# Nanobody substitutions against a Bacteroidota four helix bundle protein

The target was a four helix bundle protein from a Bacteroidota bacterium, possibly one domain of a longer chain, and the binder was a nanobody.

Target sequence: MEKQQRSQQLIDRAKEQAIAVINLADALPVTRSADVMARQIIRSAASVGANYRAACRARSHAEFVSKMHDVQEEADETQYWLELLFRKGYIERAVYDVIAKEASELTAIFTASYTTARKNRV

Starting nanobody: QVQLVESGGGLVQAGGSLRLSCAASGRTFSTKFMGWFRQAPGKEREFVAAISRDGRNTYYADSVKGRFTISRDNAKNTVYLQMNSLKPEDTAVYYCAALKRLGPSASSDENGYWGQGTQVTVSS

Computed backbone of the complex, before any changes:
């Protein structure tokens, strides 16, 4: 029950991060580079939550480890696109600081989960 | 056409509170955020706070974080700025804006629709 409740809280948290990214993407400048980066970051941010939800429904430990690897990769990619958008001057610093902090925290959580799962069994 | 009308400004002692309101009328489909900016005499207009159209995402300048709260009432199409623990350095004309972009040029007049401003004066 506690483990299932924590998993649902992380699913919801990743979903809220994806929504924040979508709202941000809709307020980017209209340029070719912004359009490309918006597409990429929406995909990666949404995939974090989708892959984590799939990991929580894994039918084997091996499947869980494989899905968690994907989760951490997508979380890290989301941080990458956020940094590019910020360095291009497409997002306000106050906005970047909030979204990037949450992206970093989620990456840390999912990386730790992956590392633990990998150690417990191959 | 979009019109934004600010209210709630005034004179207050340091440590006091004010609540600013911004009533929006007209169509705002191209704008994804509502925000507050301020301009002190002799300074450039600076970002204070922003809230997404769905109300889910809020952002604050470091200078006001923890003291100011932005919120919105979609039924009234109104955005609020609750300003607590006010300091003399918060003295400025406060502008409501309906914003197209959230980049460093968000303060430009071309980035959306702007109100006429409301004066906030904080005495020491």
């Amino acid at each position: 029950m506690e483990k299932q409740q924590r998993s649902q809280q992380l699913i919801d948290r990743a979903k809220e991060q994806a929504i924040a990214v979508i709202n941000l993407a809709d307020a980017l400048p209209v340029t070719r580079s912004a359009d490309v980066m918006a597409r990429q970051i929406i995909r990666s941010a949404a995939s974090v939550g989708a892959n984590y939800r799939a990991a929580c429904r894994a039918r084997s430990h091996a499947e869980f480890v494989s899905k968690m690897h994907d989760v951490q990769e997508e979380a890290d990619e989301t941080q990458y696109w956020l940094e590019l958008l910020f360095r291009k001057g497409y997002i306000e610093r106050a906005v970047y600081d909030v979204i990037a902090k949450e992206a970093s925290e989620l990456t840390a959580i999912f990386t730790a989960s992956y590392t633990t799962a990998r150690k417990n069994r191959v | 056409q979009v019109q934004l009308v600010e209210s709630g400004g005034g004179l207050v002692q340091a440590g006091g509170s004010l609540r600013l309101s911004c009533a929006a009328s007209g169509r705002t489909f191209s704008t994804k955020f509502m925000g507050w900016f301020r301009q002190a005499p002799g300074k450039e207009r600076e970002f204070v706070a922003a809230i997404s159209r769905d109300g889910r995402n809020t952002y604050y300048a470091d200078s006001v974080k923890g003291r100011f709260t932005i919120s919105r009432d979609n039924a009234k199409n109104t955005v609020y700025l609750q300003m607590n623990s006010l300091k003399p350095e918060d003295t400025a004309v406060y502008y409501c804006a309906a914003l197209k972009r959230l980049g460093p040029s968000a303060s430009s007049d071309e980035n959306g629709y702007w109100g006429q401003g409301t004066q906030v004066t904080v005495s020491s």

The site comprised a helical face from E16 to A27, the following loop residues L28 and P29, a loop from G89 to E92, and another helical face from A94 to I99. Numbering is sequential along each chain and follows no antibody scheme. Nothing here was measured: every structure and every effect on binding is a prediction. Each variant was made from the best design so far, called the parent, and compared with it.

## T58->P + A106->I

Neither T58 in the binder's CDR2 nor A106 in CDR3 had a steady contact with the target. On this prediction, the pair would make binding stronger, and the variant became the parent.

P58 grazed target V98, I106 grazed target E92, and binder L102 gained packing against target A27. Proline may have stiffened CDR2 while isoleucine added surface at the edge of the site, but their contributions were not separated.

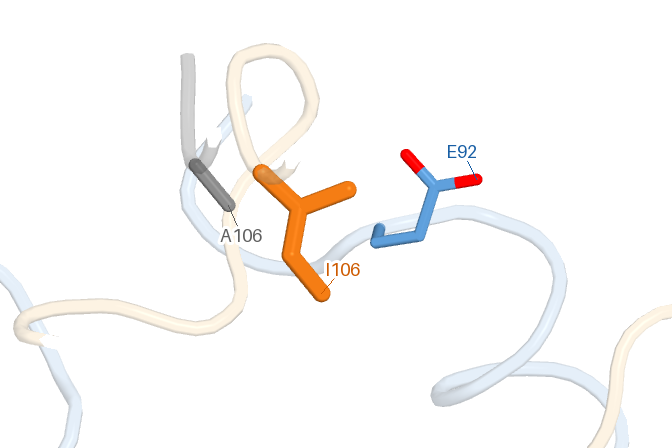
A106->I beside target E92, with the old side chain gray, the new one orange and target residues blue, as in all close-ups. Here and below, any dashes link polar atoms that lie close in one sampled model; some don't hold up in repeat predictions, and the text doesn't count them.

## R101->Y + P104->A

In CDR3, R101 lay against target L28 and P29, and P104 against target G89. The prediction for this pair was a better binder, and both substitutions were carried forward.

Y101 kept the same partners. A104 stayed against G89 and formed a backbone hydrogen bond with it. Proline lacks the amide hydrogen that alanine can donate, which offers a plausible reason for the gain, although the tyrosine may also have contributed.

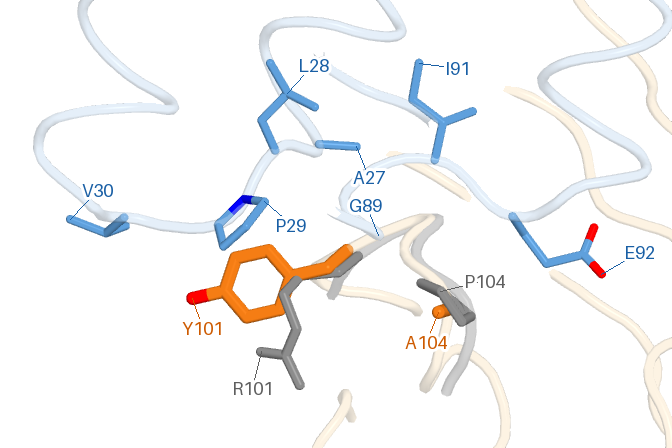
R101->Y + P104->A with target A27 to V30, G89, I91 and E92.

## S52->R + Y59->G

In CDR2, S52 rested against target N23, and Y59 covered target V95 and V98. These substitutions left the nanobody a much weaker predicted binder, so the parent stayed.

The variant could not be placed reliably on the target. Glycine may have uncovered the hydrophobic valines, arginine may have crowded N23, or both.

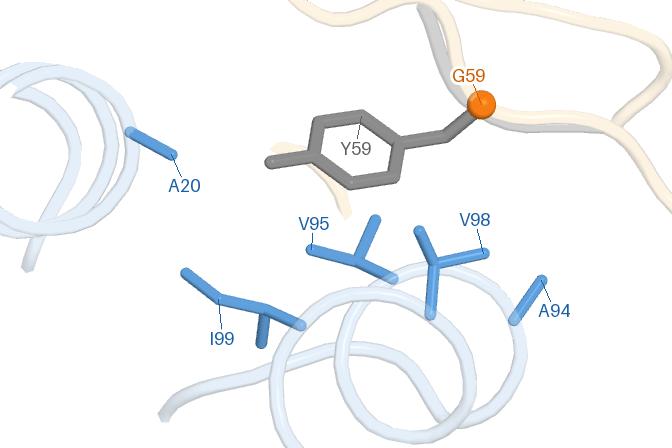
Y59->G laid onto the parent's pose, with target A20, A94, V95, V98 and I99.

## Y59->D + A104->V

Binder Y59 sat on target V95 and V98, while A104 touched target G89 and hydrogen bonded to its backbone. The variant was predicted to bind far less tightly than the parent and was dropped.

No dependable binding geometry emerged. Aspartate would bring a charge to a nonpolar patch, and branched valine might fit poorly beside G89. Either could account for the loss.

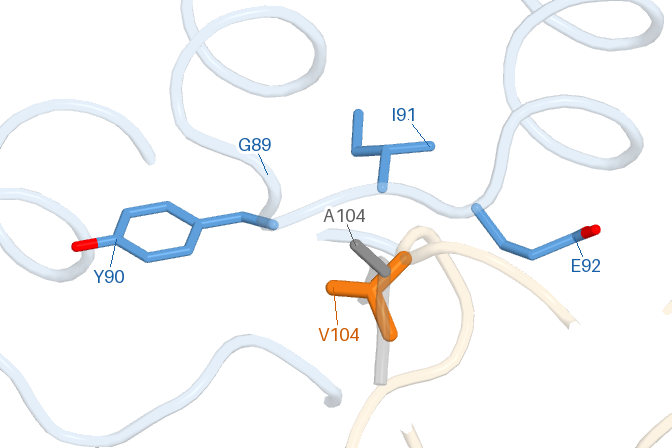
A104->V with target G89, Y90, I91 and E92.

## S52->I + L102->W

Binder S52 contacted target N23. L102 in CDR3 nestled against target A27 and V95 and made backbone hydrogen bonds with A27 and E92. On this prediction, the pair would make binding much weaker, and neither substitution was kept.

The position of the nanobody became uncertain. Both substitutions added bulk where the partners already met, so crowding was a likely cause at one position or both.

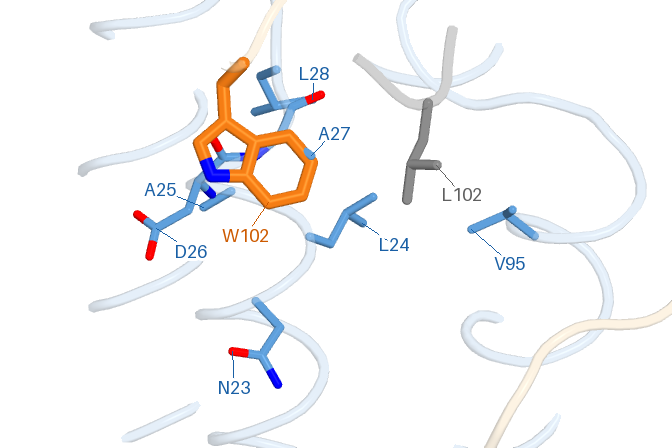
L102->W laid onto the parent's pose, with target N23 to L28 and V95.

## Y59->V

Here the only change was to the CDR2 tyrosine lying over target V95 and V98. The computed result was a far worse binder, and the parent stood.

No convincing complex was found. This lone substitution suggested that hydrophobic character was not enough at 59: valine probably lacked the reach and broad face of the aromatic ring.

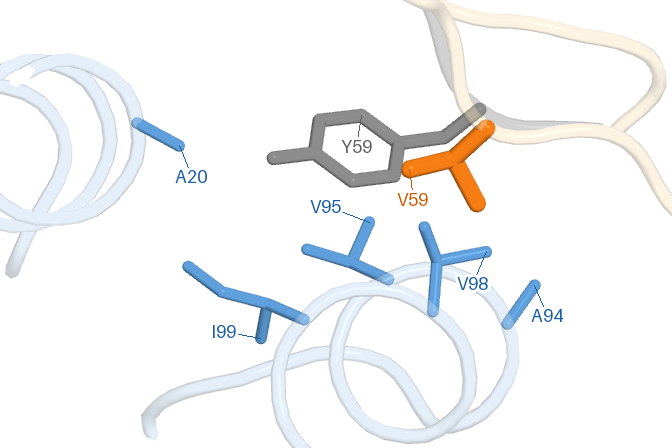
Y59->V laid onto the parent's pose, with target A20, A94, V95, V98 and I99.

## R56->G + Y101->N

R56 in CDR2 formed a salt bridge with target E16 and leaned on target I19. Y101 in CDR3 lay against target L28 and P29. The pair left the nanobody a much weaker binder in the prediction and was not adopted.

G56 made no lasting contact, N101 touched only P29, and binder S52 lost its packing against target N23. Removing the salt bridge may have loosened CDR2, but this variant alone could not apportion the loss.

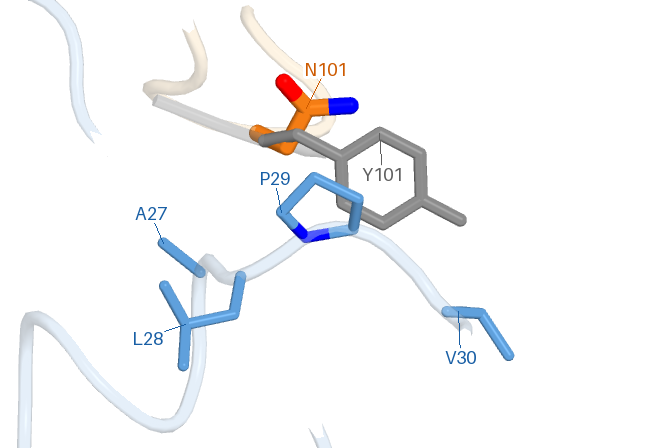
Y101->N with target A27, L28, P29 and V30.

## G103->E

G103 in CDR3 lightly brushed the target loop from G89 to E92. The modelled complex was far less tightly bound than the parent's, so glycine was retained.

The variant had no well-defined placement. Glutamate may have lacked room against the loop or been repelled by target E92. CDR3 may also have needed a backbone conformation that favors glycine.

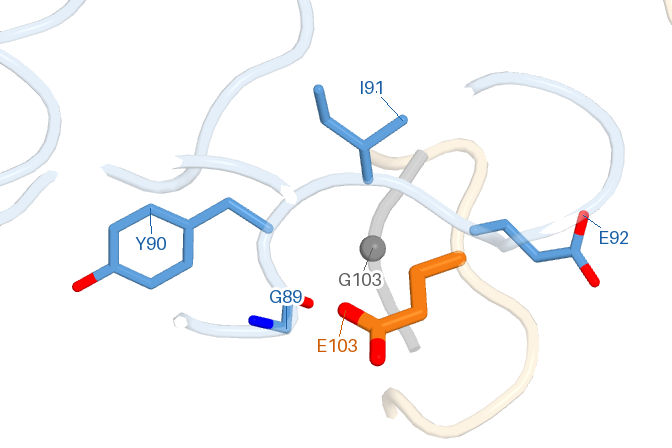
G103->E laid onto the parent's pose, with target G89, Y90, I91 and E92.

## L102->I

Binder L102 fitted against target A27 and V95, with backbone hydrogen bonds to A27 and E92. On this prediction, isoleucine would make binding weaker, and the parent was unchanged.

I102 preserved all those interactions, and binder K32 gained a contact with target A27, so the contacts did not explain the decline. Branching nearer the backbone may have given a poorer fit.

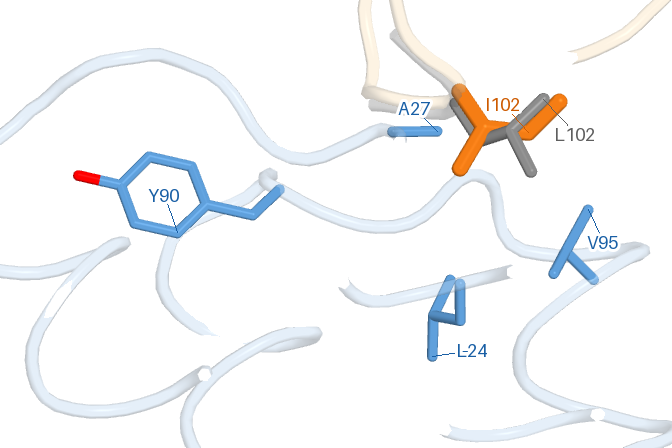
L102->I with target L24, A27, Y90 and V95.

## Y101->N

The CDR3 tyrosine resting on target L28 and P29 was now replaced on its own. The prediction was a better binder, which became the parent.

N101 touched both L28 and P29, leaving no clear explanation in the contacts, though a large side chain seemed unnecessary here. Because this substitution helped by itself, the loss with R56->G + Y101->N most likely came from removing R56.

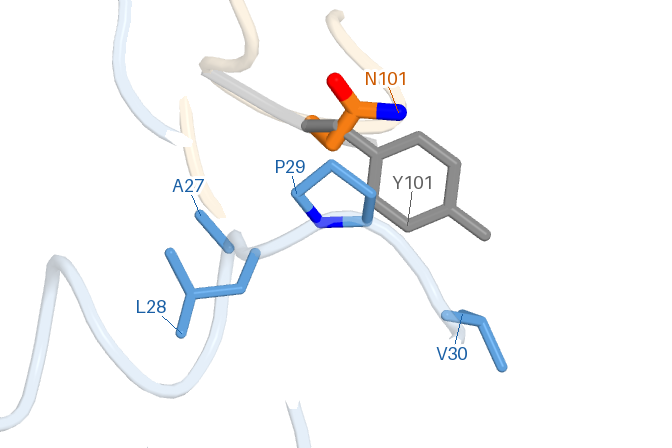
Y101->N with target A27, L28, P29 and V30.

## F33->G + G103->N

F33 in CDR1 lay against target N23 and A27, while G103 skimmed target P29 and the G89 to E92 loop. The pair left the nanobody a far weaker predicted binder and was discarded.

No trustworthy arrangement of the chains resulted. Losing the ring could have left a gap, and asparagine could have crowded the loop. The two effects could not be told apart.

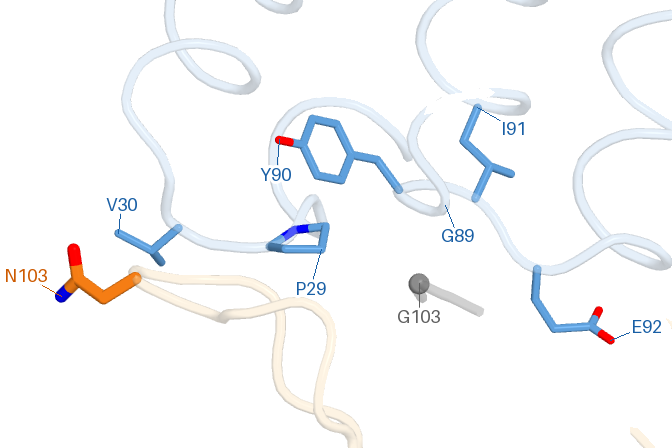
G103->N laid onto the parent's pose, with target P29, V30 and G89 to E92.

## F33->W + G103->P

The same positions changed again: F33 against target N23 and A27, and G103 close to target P29 and G89 to E92. This variant was computed to bind much less tightly than the parent, which remained in place.

Its binding mode was unresolved. Tryptophan may have been too large against the helix, while proline would restrict the CDR3 backbone just where glycine had given it freedom.

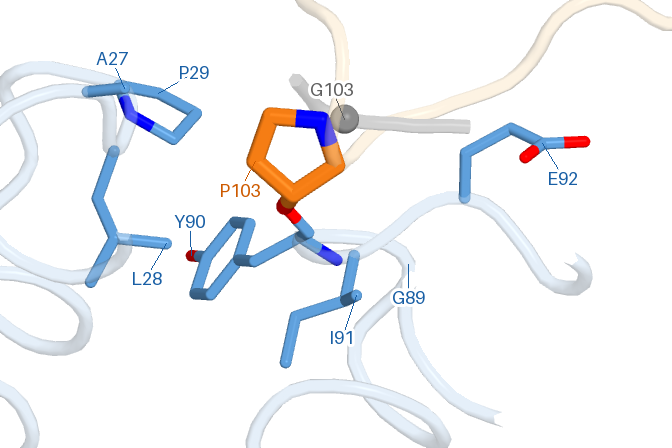
G103->P with target A27 to P29 and G89 to E92.

## F33->Y + S52->V

Binder F33 and S52 both contacted target N23, and F33 also reached target A27. On this prediction, the pair would make binding much weaker, so it was set aside.

The nanobody could not be positioned with confidence. An added hydroxyl at 33 and a bulkier, nonpolar residue at 52 were modest changes, suggesting little tolerance around N23, although neither was tested alone.

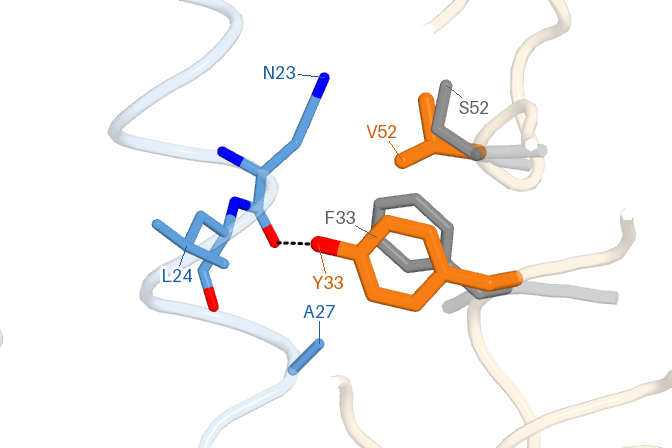
F33->Y + S52->V with target N23, L24 and A27.

## L102->F

Binder L102 lay against target A27 and V95 and hydrogen bonded through its backbone to A27 and E92. Phenylalanine gave a far worse predicted binder, and leucine stayed.

No reliable complex formed in the model. Together with the isoleucine result and the tryptophan-containing variant, this suggested a space that suited the shape of leucine and had little room for a ring.

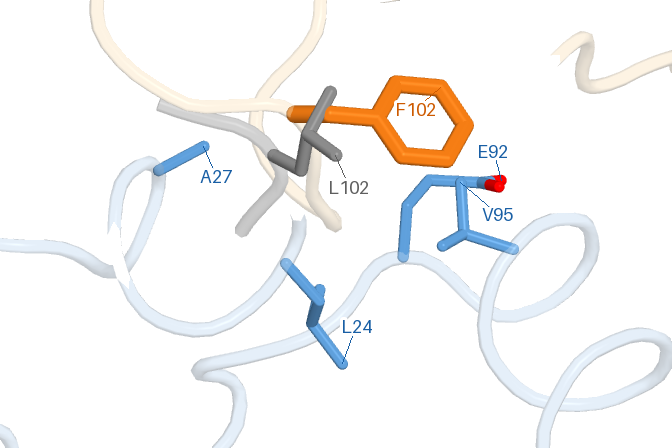
L102->F laid onto the parent's pose, with target L24, A27, E92 and V95.

## Y59->M + I106->A

Binder Y59 covered target V95, V98 and I99, and I106 rested against target E92. The pair left the nanobody a much weaker binder by prediction and was not carried forward.

Where the variant would sit was unclear. Flexible methionine may have been a poor replacement for a flat ring, and alanine probably could not reach E92, but neither effect was isolated.

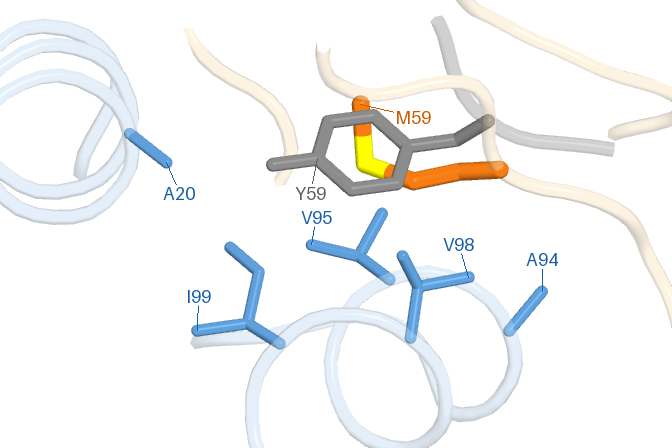
Y59->M with target A20, A94, V95, V98 and I99.

## The resulting design

The best design carried T58->P + R101->N + P104->A + A106->I relative to the start. It was predicted to bind far better than the starting nanobody, with a confidently modelled interface.

Final nanobody: QVQLVESGGGLVQAGGSLRLSCAASGRTFSTKFMGWFRQAPGKEREFVAAISRDGRNPYYADSVKGRFTISRDNAKNTVYLQMNSLKPEDTAVYYCAALKNLGASISSDENGYWGQGTQVTVSS

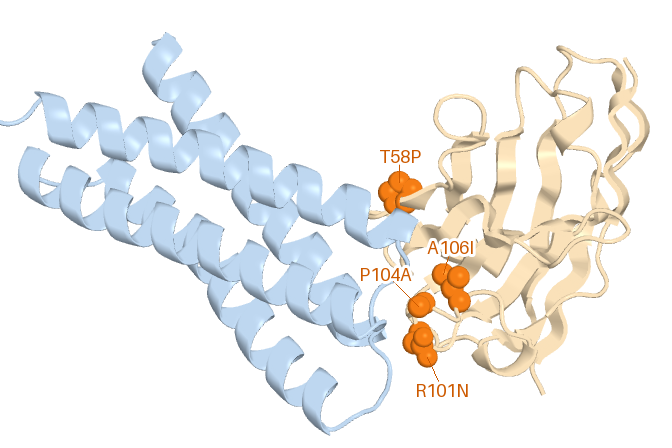
The whole final complex, with the target pale blue, the binder pale orange and side chains that differ from the start as orange spheres.

## What the target wants from a binder

The predictions favored tyrosine at binder position 59, over target V95, V98 and I99, and leucine at 102, against target A27 and V95 with backbone hydrogen bonds to A27 and E92. They also favored glycine at 103 beside the target loop and, by inference, arginine at 56 to pair with target E16.

Around target N23, the best design kept binder F33 and S52 for packing and D54 and N57 for hydrogen bonds. The first two were changed only in pairs, and the last two were never varied. Also untested were binder K32 against target D26, F47 against target A94, and the like-charge approach of D62 to target D97.

The predicted gains came from positions flanking the main anchors: asparagine at 101, alanine at 104 with its backbone free to bond to target G89, and proline at 58 together with isoleucine at 106. Only the asparagine was shown to help alone. The predictions argued against shrinking Y59, reshaping or enlarging L102, replacing G103 or removing R56, and more tentatively against adding bulk beside target N23.